# Side-chain substitutions in a minibinder against a transglutaminase-like protein

The target is a transglutaminase-like domain-containing protein from Chloroflexota, possibly a single domain of it. The binding site joins an aromatic stretch near the N-terminus to a strand, loop and helix toward the C-terminus, with charged residues along its edges.

Target sequence: MAFDRWIYLQPGELCDFDRSPAIRRKAKSLTRGARNKQQKFYRIFSFVKELPYGLEDWDLKASDTLKKGWGMCSGKSNLLVALLRSSGIPARYRIYRIKADTALWSRLSSASPKTTRMNELGEERDHVDCEVWLGKWMDCDPGRDSALEKGMLKLGGRIERNKVMDAKGKVHYLKLADYSDWIRQRQHRRTFRSDRMDVFADANKGFETIREIGRSK

Starting binder sequence: MKVADLSPSTLRDAHELYFGFIKEMREEGGVDPLQLALYLRQFLRTAKRELKRKSADSGVTDAVLDDLFDIIARRNEGMTPDEFVRFVQRLR

The two are predicted to dock like this:
């Protein structure tokens, strides 16, 4: 078993391509006729990126996200990793803290009042995206679909992540082959907070309004 | 079952996986202790699962594989996989 980045090709509890024929079939369909790993990556990334972004719990399997056809940073990043690994392309999770963008939330709430409660999610929050190995590690964030990003830009927002830095001005990245234990510890810390599903449902309706703005002329 | 009872293919695979992992960690550079501990835990869990799945040996347990990886970590910087297999076979 002597090839580079072996651990970043393996399935995991949430990265379930070994137990999901649907994921393996999708990966084959997306990469059919691709000439190299860069083309395979582009096709897989484009598919996952264009799945609609929405708020959800963090503990979904890649097969769940594929079946649903939408997801949050966690679900979409996990599906991306599963599809890439199923295609022989090493990939891993990159976890870091981001700052709430109060100006963005204000603009989004003006255009879509159902997002008003986004500020109840805190001033800093966890974000996950991915790295892919294409001869070197390349960061890639499949989180927001393009229609949502266009709507955010039309509303005067920015799409770049506002990353939290340490005292030395460095972003602390936690890079993992399998994020299942990190997810479990995160969920355990949040056991006192039970009633976010109505906030998620409202925010997701608000995101669809923002997408409609993004698609419009 | 003891480490010396493991087949040559299992011993070779474990050695190759471990030093592949070590090489990757060295190439990353600057990995802080928490991240290294998480990487090692993930590596060991994944490697043991795959070795049990692929092994022709019956009765391979996590305990035997933990002992195997302890031996690899302690004694084997600088050995090839084949040298490691011969080293373990002499422990009978």
């Amino acid at each position: 078993m002597a090839f580079d980045r072996w651990i970043y090709l393996q399935p995991g509890e949430l990265c379930d391509f070994d137990r999901s024929p649907a994921i393996r079939r999708k990966a084959k369909s997306l990469t059919r006729g691709a000439r190299n790993k860069q083309q395979k990556f582009y096709r897989i990334f484009s598919f996952v990126k264009e799945l609609p972004y929405g708020l959800e719990d963090w503990d979904l399997k890649a097969s769940d996200t594929l079946k649903k056809g939408w997801g949050m940073c966690s679900g979409k990043s996990n599906l991306l990793v599963a599809l890439l690994r199923s295609s022989g392309i090493p990939a891993r999770y990159r976890i870091y803290r981001i700052k709430a963008d109060t100006a963005l939330w204000s603009r989004l709430s003006s255009a879509s009042p159902k997002t008003t409660r986004m500020n109840e999610l805190g001033e800093e929050r966890d974000h996950v995206d991915c790295e892919v190995w294409l001869g070197k590690w390349m960061d890639c964030d499949p989180g927001r679909d393009s229609a949502l990003e266009k709507g955010m830009l039309k509303l005067g927002g920015r799409i770049e992540r506002n990353k939290v830095m340490d005292a030395k001005g460095k972003v602390h990245y936690l890079k993992l082959a399998d994020y299942s234990d990190w997810i479990r510890q995160r969920q355990h810390r949040r056991t006192f907070r039970s009633d976010r599903m109505d906030v998620f449902a409202d925010a997701n309706k608000g995101f669809e309004t923002i997408r409609e703005i993004g698609r419009s002329k | 079952m003891k480490v010396a009872d493991l087949s040559p293919s299992t011993l070779r695979d474990a050695h190759e996986l471990y030093f592949g992992f070590i090489k990757e960690m060295r190439e990353e550079g600057g990995v802080d202790p928490l991240q290294l501990a998480l990487y090692l835990r993930q590596f060991l869990r994944t490697a043991k699962r795959e070795l049990k799945r692929k092994s022709a040996d019956s009765g391979v347990t996590d305990a035997v594989l933990d002992d195997l990886f302890d031996i690899i970590a302690r004694r084997n910087e600088g050995m090839t996989p084949d040298e490691f297999v011969r080293f373990v076979q002499r422990l009978r």

The binder has 92 residues and meets the site with two helices. Helix 1 lies against target Arg5 and Trp6 and reaches Arg92. Helix 2 runs from target Leu174 and Leu176, past Asp178 and Asp181, to Trp6 and Gln10. All structures and outcomes described here are model predictions, and none comes from an experiment. Each mutant is made from the best design so far and compared with it.

## 1. Met25 to Val, Arg45 to Lys

With Met25 to Val in helix 1 and Arg45 to Lys in helix 2, predicted affinity is much higher, and both are carried forward. Met25 grazes target Tyr8, whereas valine makes no lasting contact. Arg45 forms salt bridges with target Asp178 and Asp181; lysine keeps only the second and sits near the target's positive Arg184. These contacts do not explain the gain, and neither substitution can be credited alone.

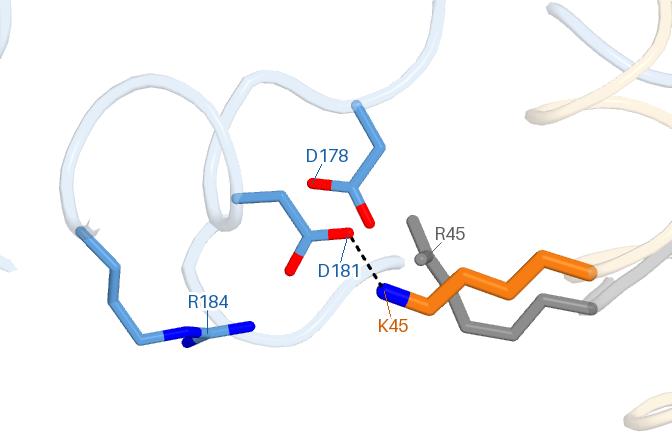
Arg45 to Lys beside target Asp178, Asp181 and Arg184, with the old side chain gray, the new one orange and target residues blue. Each close-up shows one of several predicted models, with close polar atoms joined by dashes; the discussion ignores those that don't recur across predictions.

## 2. Gln42 to Phe

Gln42 to Phe, in the middle of helix 2, gives higher predicted affinity and is kept. Glutamine hydrogen-bonds to the backbone of target Ala177 and Asp178. Phenylalanine gives up those bonds but still lies against both residues, and it also reaches target Ile7, Gln10 and Pro11. The ring probably helps by burying surface across both halves of the site.

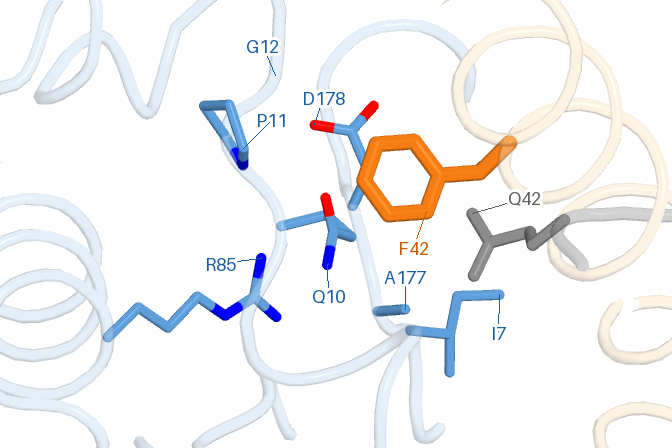
Gln42 to Phe among target Ile7, Gln10, Pro11, Ala177 and Asp178.

## 3. Lys45 to Arg

Lys45 to Arg leaves predicted affinity about the same, so lysine stays. Either side chain forms a salt bridge with target Asp181, which suggests that the two positive groups serve equally well here.

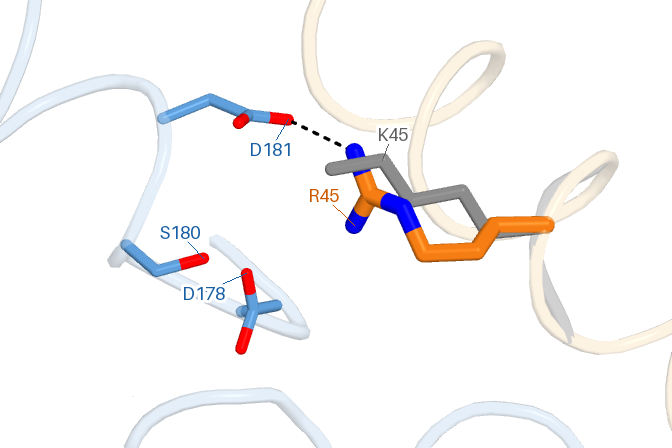
Lys45 to Arg near target Asp178, Ser180 and Asp181.

## 4. Leu17 to Trp, Tyr39 to Ile, Arg41 to Val

This mutant combines Leu17 to Trp in helix 1 with Tyr39 to Ile and Arg41 to Val in helix 2. Predicted affinity is essentially unchanged, and none is retained. Tryptophan touches target Phe3 and Trp6, as leucine does. Isoleucine loses tyrosine's hydrogen bonds to target Tyr8, Arg92 and the Lys175 backbone, while valine loses the salt bridge to target Asp181. Those polar contacts may be worth little, or the substitutions may offset one another.

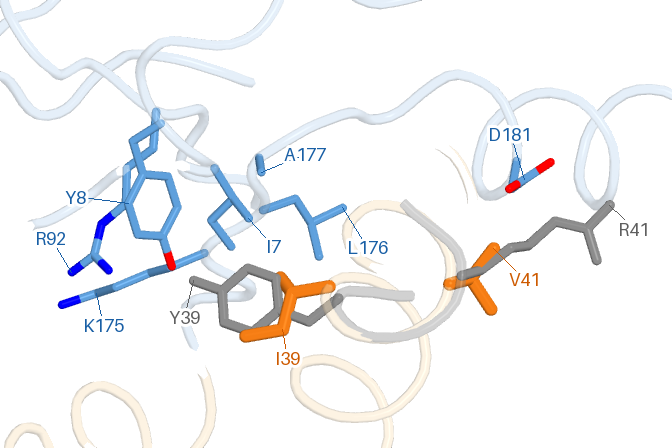
Tyr39 to Ile and Arg41 to Val, with target Tyr8, Arg92, Leu176 and Asp181.

## 5. Tyr39 to Glu

Tyr39 to Glu yields higher predicted affinity, making this the best design so far. Like tyrosine, glutamate hydrogen-bonds to target Tyr8 and rests against Leu176. It drops the bond to target Arg92, and its backbone partner changes from Lys175 to Ala177. A carboxylate is a good acceptor for hydroxyl and backbone amide groups, and the smaller side chain may also let helix 2 settle more closely.

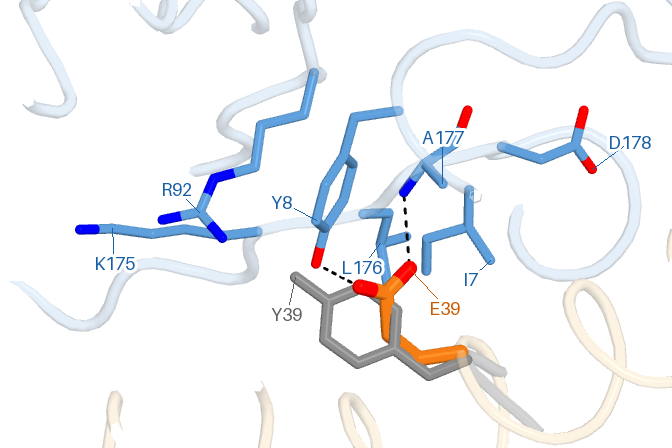
Tyr39 to Glu with target Tyr8, Arg92, Lys175, Leu176 and Ala177.

## 6. Leu38 to Met, Phe42 to Glu

When Leu38 to Met and Phe42 to Glu are made together in helix 2, predicted affinity is much lower, and both are discarded. Methionine stays on target Leu176 but trades Trp182 for Leu174. Glutamate loses the ring's broad packing and brings a negative charge close to target Asp178 and Asp181. Repulsion and lost packing at position 42 are plausible causes, although the methionine may contribute.

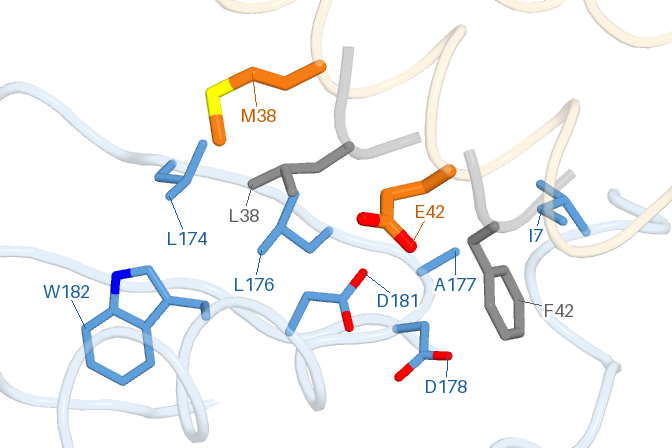
Phe42 to Glu and Leu38 to Met, with target Leu176, Asp178, Asp181 and Trp182.

## 7. Gln35 to Val, Leu38 to Phe, Phe42 to Met

Gln35 to Val, Leu38 to Phe and Phe42 to Met alter successive turns of helix 2. The mutant has far lower predicted affinity and is dropped. Valine cannot make glutamine's hydrogen bond to the target Lys175 backbone. Binder Phe38 meets target Leu174 and Trp182, and Met42 touches only target Leu176, no longer spanning the site. The whole binder shifts, suggesting that this face of the helix helps set its position.

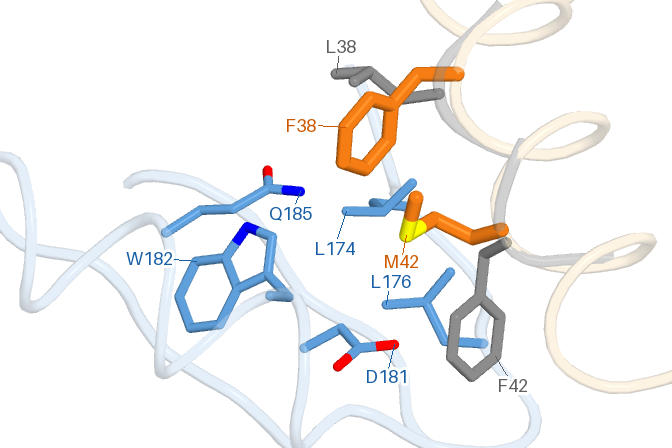
Phe42 to Met and Leu38 to Phe near target Leu174, Leu176 and Trp182, with the old binder laid onto the new pose.

## 8. Leu34 to Ile, Gln35 to Tyr

Pairing Leu34 to Ile with Gln35 to Tyr, early in helix 2, results in lower predicted affinity; neither is kept. Isoleucine loses leucine's contact with target Leu174. Tyrosine still touches target Lys175, but without glutamine's backbone hydrogen bond or its contact with Leu174. Together they appear to loosen the hold on this target strand.

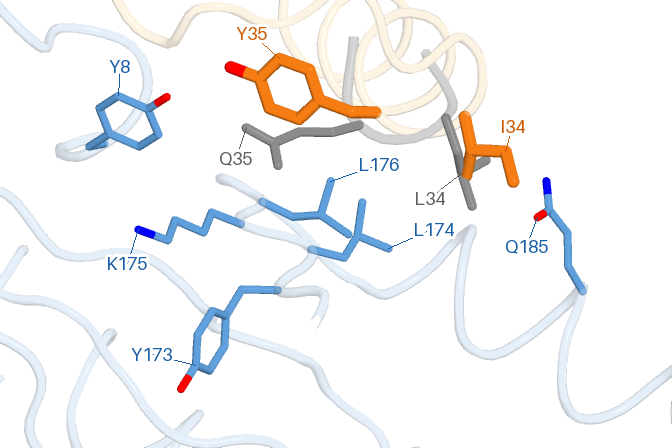
Gln35 to Tyr and Leu34 to Ile along target Tyr173, Leu174, Lys175 and Leu176.

## 9. Leu34 to Glu, Lys45 to Arg

After Leu34 to Glu and Lys45 to Arg, predicted affinity is about level, and the best design so far stands. Glutamate maintains contact with target Leu174 and adds a salt bridge to Arg186, while the new arginine pairs with target Asp178 as well as Asp181. Surface salt bridges often barely repay the cost of displacing water, which may be the case here.

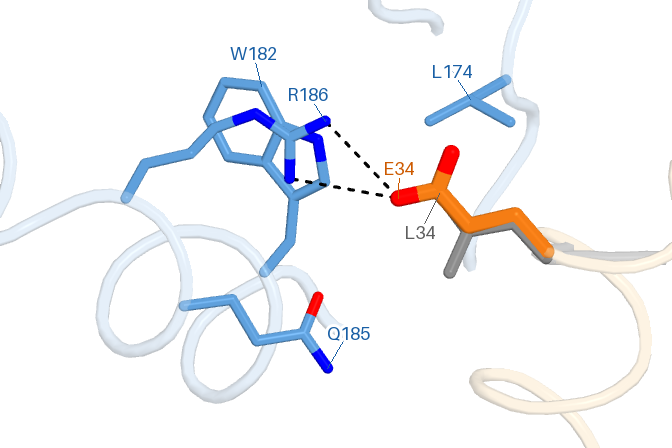
Leu34 to Glu beside target Leu174, Trp182, Gln185 and Arg186.

## 10. Glu50 to Ile

Glu50 to Ile, toward the far end of helix 2, gives lower predicted affinity, so glutamate remains. Glutamate lies against target Met1 and Trp6, and isoleucine against Trp6, Ile7 and Gln10. Nearby, binder Ala47 loses target Trp6, and binder Arg49 loses its hydrogen bond to the target Pro11 backbone. The branched side chain may gain its packing at its neighbours' expense.

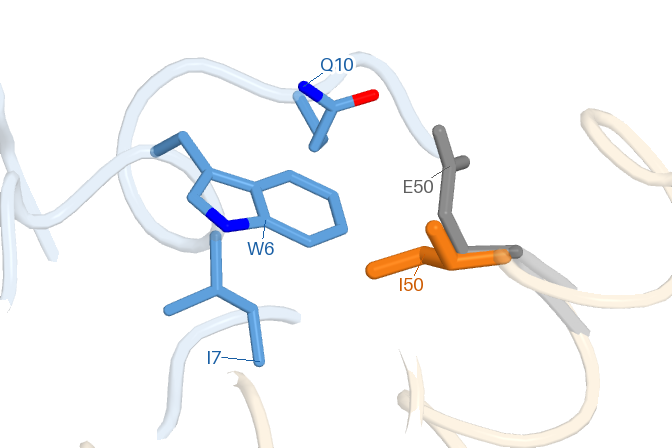
Glu50 to Ile near target Trp6, Ile7 and Gln10, with the old binder superimposed on the new pose.

## 11. Glu24 to Met, Leu38 to Tyr, Arg49 to Met

Glu24 to Met in helix 1 accompanies Leu38 to Tyr and Arg49 to Met in helix 2. Predicted affinity hardly moves, and the set is left behind. Met24 exchanges a salt bridge and backbone hydrogen bond with target Arg5 for packing against Arg5, Ile7 and Tyr8. Tyr38 covers more surface than leucine and hydrogen-bonds to target Gln185, while Met49 lets go of target Pro11. Gains and losses may cancel.

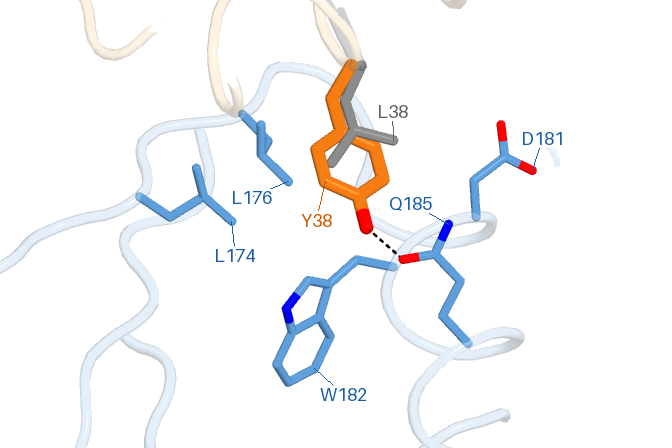
Leu38 to Tyr among target Leu174, Leu176, Asp181, Trp182 and Gln185.

## 12. Val25 to Met

On its own, Val25 to Met makes no clear difference to predicted affinity, and valine stays. The longer methionine just brushes target Tyr8, where valine has no stable contact. This helix 1 position seems too peripheral to matter much by itself.

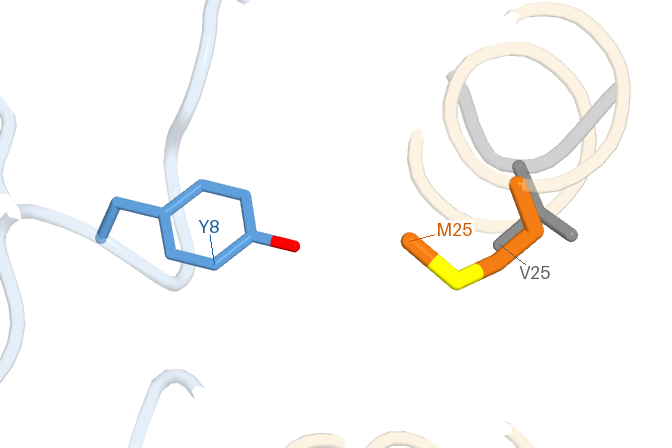
Val25 to Met next to target Tyr8.

## 13. Lys45 to Arg

A repeat of Lys45 to Arg again shows similar predicted affinity and is not adopted. Both residues pair with target Asp181 and lie near the like charge of target Arg184, consistent with their being interchangeable.

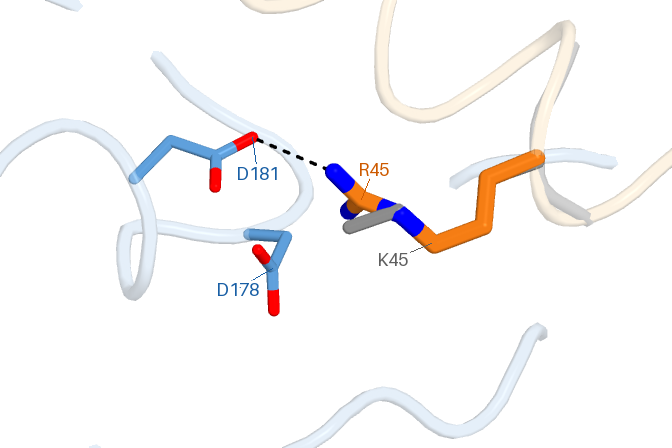
Lys45 to Arg facing target Asp178 and Asp181.

## 14. Asp32 to Ser

With Asp32 to Ser, in the loop before helix 2, predicted affinity holds steady, so aspartate is retained. Aspartate hydrogen-bonds to target His172, whereas serine only skims target Leu174. That bond at the rim of the site apparently contributes little.

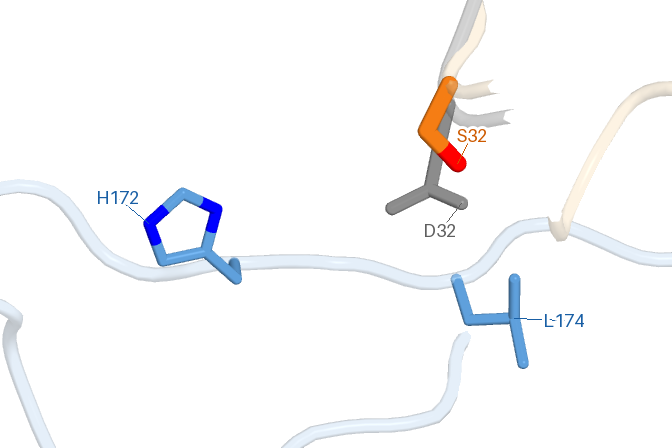
Asp32 to Ser near target His172 and Leu174.

## 15. Val25 to Met, Lys45 to Arg, Asn76 to Gly

Combining Val25 to Met, Lys45 to Arg and the loop substitution Asn76 to Gly gives higher predicted affinity, and all three are carried forward. Met25 grazes target Tyr8, and Arg45 adds a salt bridge with target Asp178 to the one with Asp181. Position 76 has no persistent target contact before or after. The first two substitutions are neutral singly, which points to the glycine or to the combination. Glycine might relieve strain in the loop, but the contacts do not settle this.

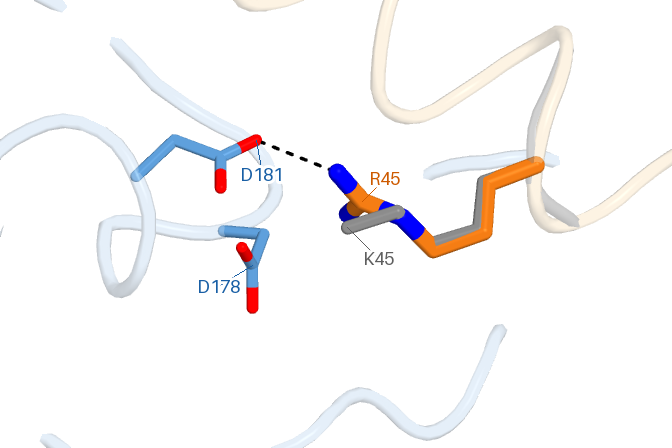
Lys45 to Arg alongside target Asp178 and Asp181.

## 16. Phe21 to Tyr, Thr46 to Ser

Phe21 to Tyr in helix 1 and Thr46 to Ser in helix 2 leave predicted affinity much as it is, and neither is taken up. Tyrosine keeps the ring's contact with target Ile7 and adds Phe3. Serine, like threonine, lies against target Trp6 and Gln10. Both conservative changes seem to preserve the fit.

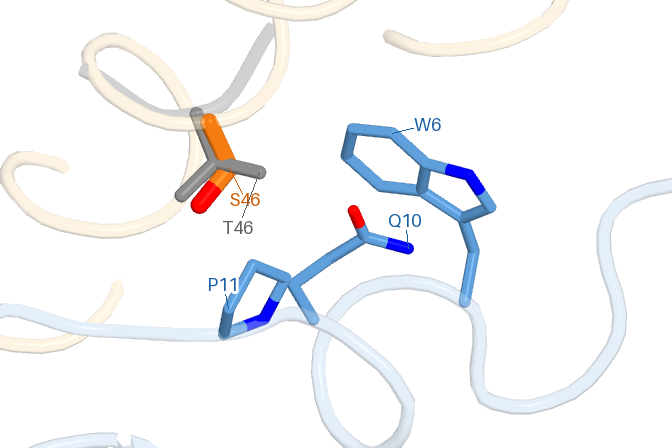
Thr46 to Ser with target Trp6, Gln10 and Pro11.

## 17. Glu28 to Trp, Glu39 to Tyr, Ala47 to Met

For Glu28 to Trp in helix 1, with Glu39 to Tyr and Ala47 to Met in helix 2, predicted affinity is much lower, and the mutant is rejected. Beforehand, Glu28 pairs with target Arg92, Glu39 bonds to target Tyr8 and Ala177, and Ala47 sits against target Trp6. The mutant cannot be placed reliably on the target, so its contacts are unknown. Three larger side chains may crowd the interface, though tyrosine at 39 is accommodated in earlier designs.

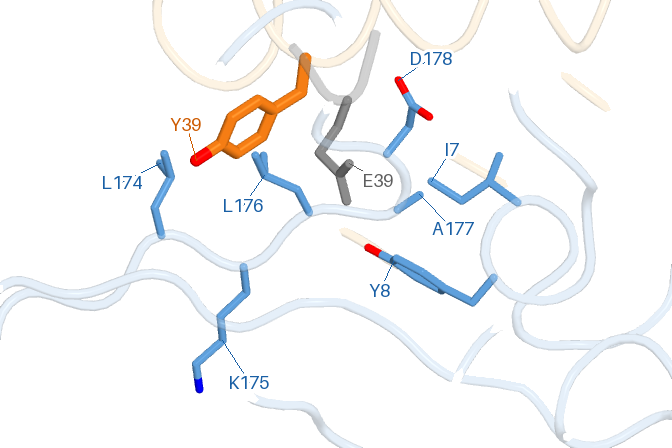
Glu39 to Tyr near target Tyr8, Leu176 and Ala177, with the mutant laid onto the earlier design's pose.

## 18. Glu24 to Asp

Glu24 to Asp has no appreciable effect on predicted affinity, and glutamate stays. Aspartate preserves the salt bridge and backbone hydrogen bond with target Arg5 and remains near the negative target Asp4. Either length of acidic side chain appears to fit.

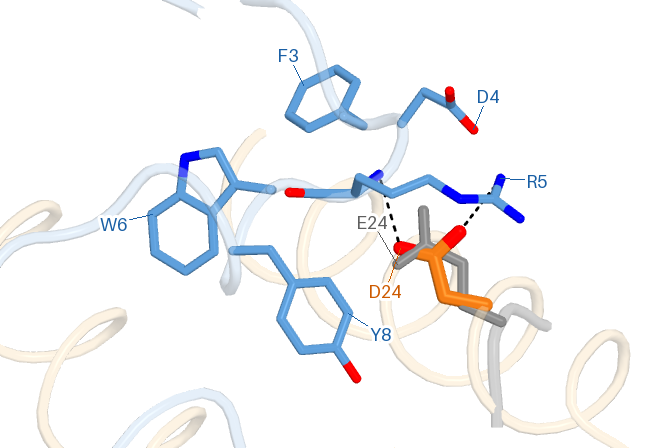
Glu24 to Asp beside target Asp4, Arg5 and Trp6.

## The overall best design and what the target wants

Mutant 15 is the best overall, with a confidently modelled interface and much higher predicted affinity than the start. Its net substitutions are Tyr39 to Glu, Gln42 to Phe and Asn76 to Gly, since positions 25 and 45 return to their starting residues.

Final binder sequence: MKVADLSPSTLRDAHELYFGFIKEMREEGGVDPLQLALELRFFLRTAKRELKRKSADSGVTDAVLDDLFDIIARRGEGMTPDEFVRFVQRLR

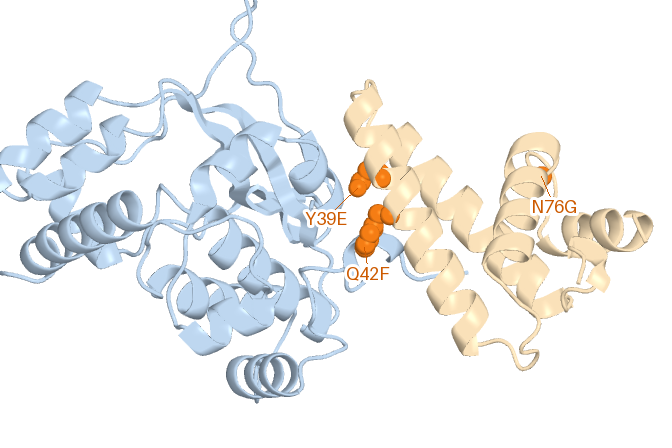
The final complex, with the target pale blue, the binder pale orange and side chains that differ from the start as orange spheres.

The predictions favor an interface carried by binder helix 2. The clearest preferences are phenylalanine at 42, spanning target Ile7, Gln10, Ala177 and Asp178, and glutamate at 39, accepting hydrogen bonds from target Tyr8 and the Ala177 backbone. Glutamate is also favored over isoleucine at 50.

Evidence from combined substitutions is less direct. It supports keeping binder Leu34, Gln35 and Leu38 along target Leu174 to Leu176, an acid at 28 opposite target Arg92, and a small residue at 47 against target Trp6. Either lysine or arginine suits position 45 opposite target Asp181, and binder positions 24, 25 and 32 appear tolerant.

The predictions argue against replacing the ring at 42, particularly with a negative charge beside the target's aspartates, against giving up the backbone hydrogen bond made by Gln35, and against enlarging positions 28, 39 and 47 together.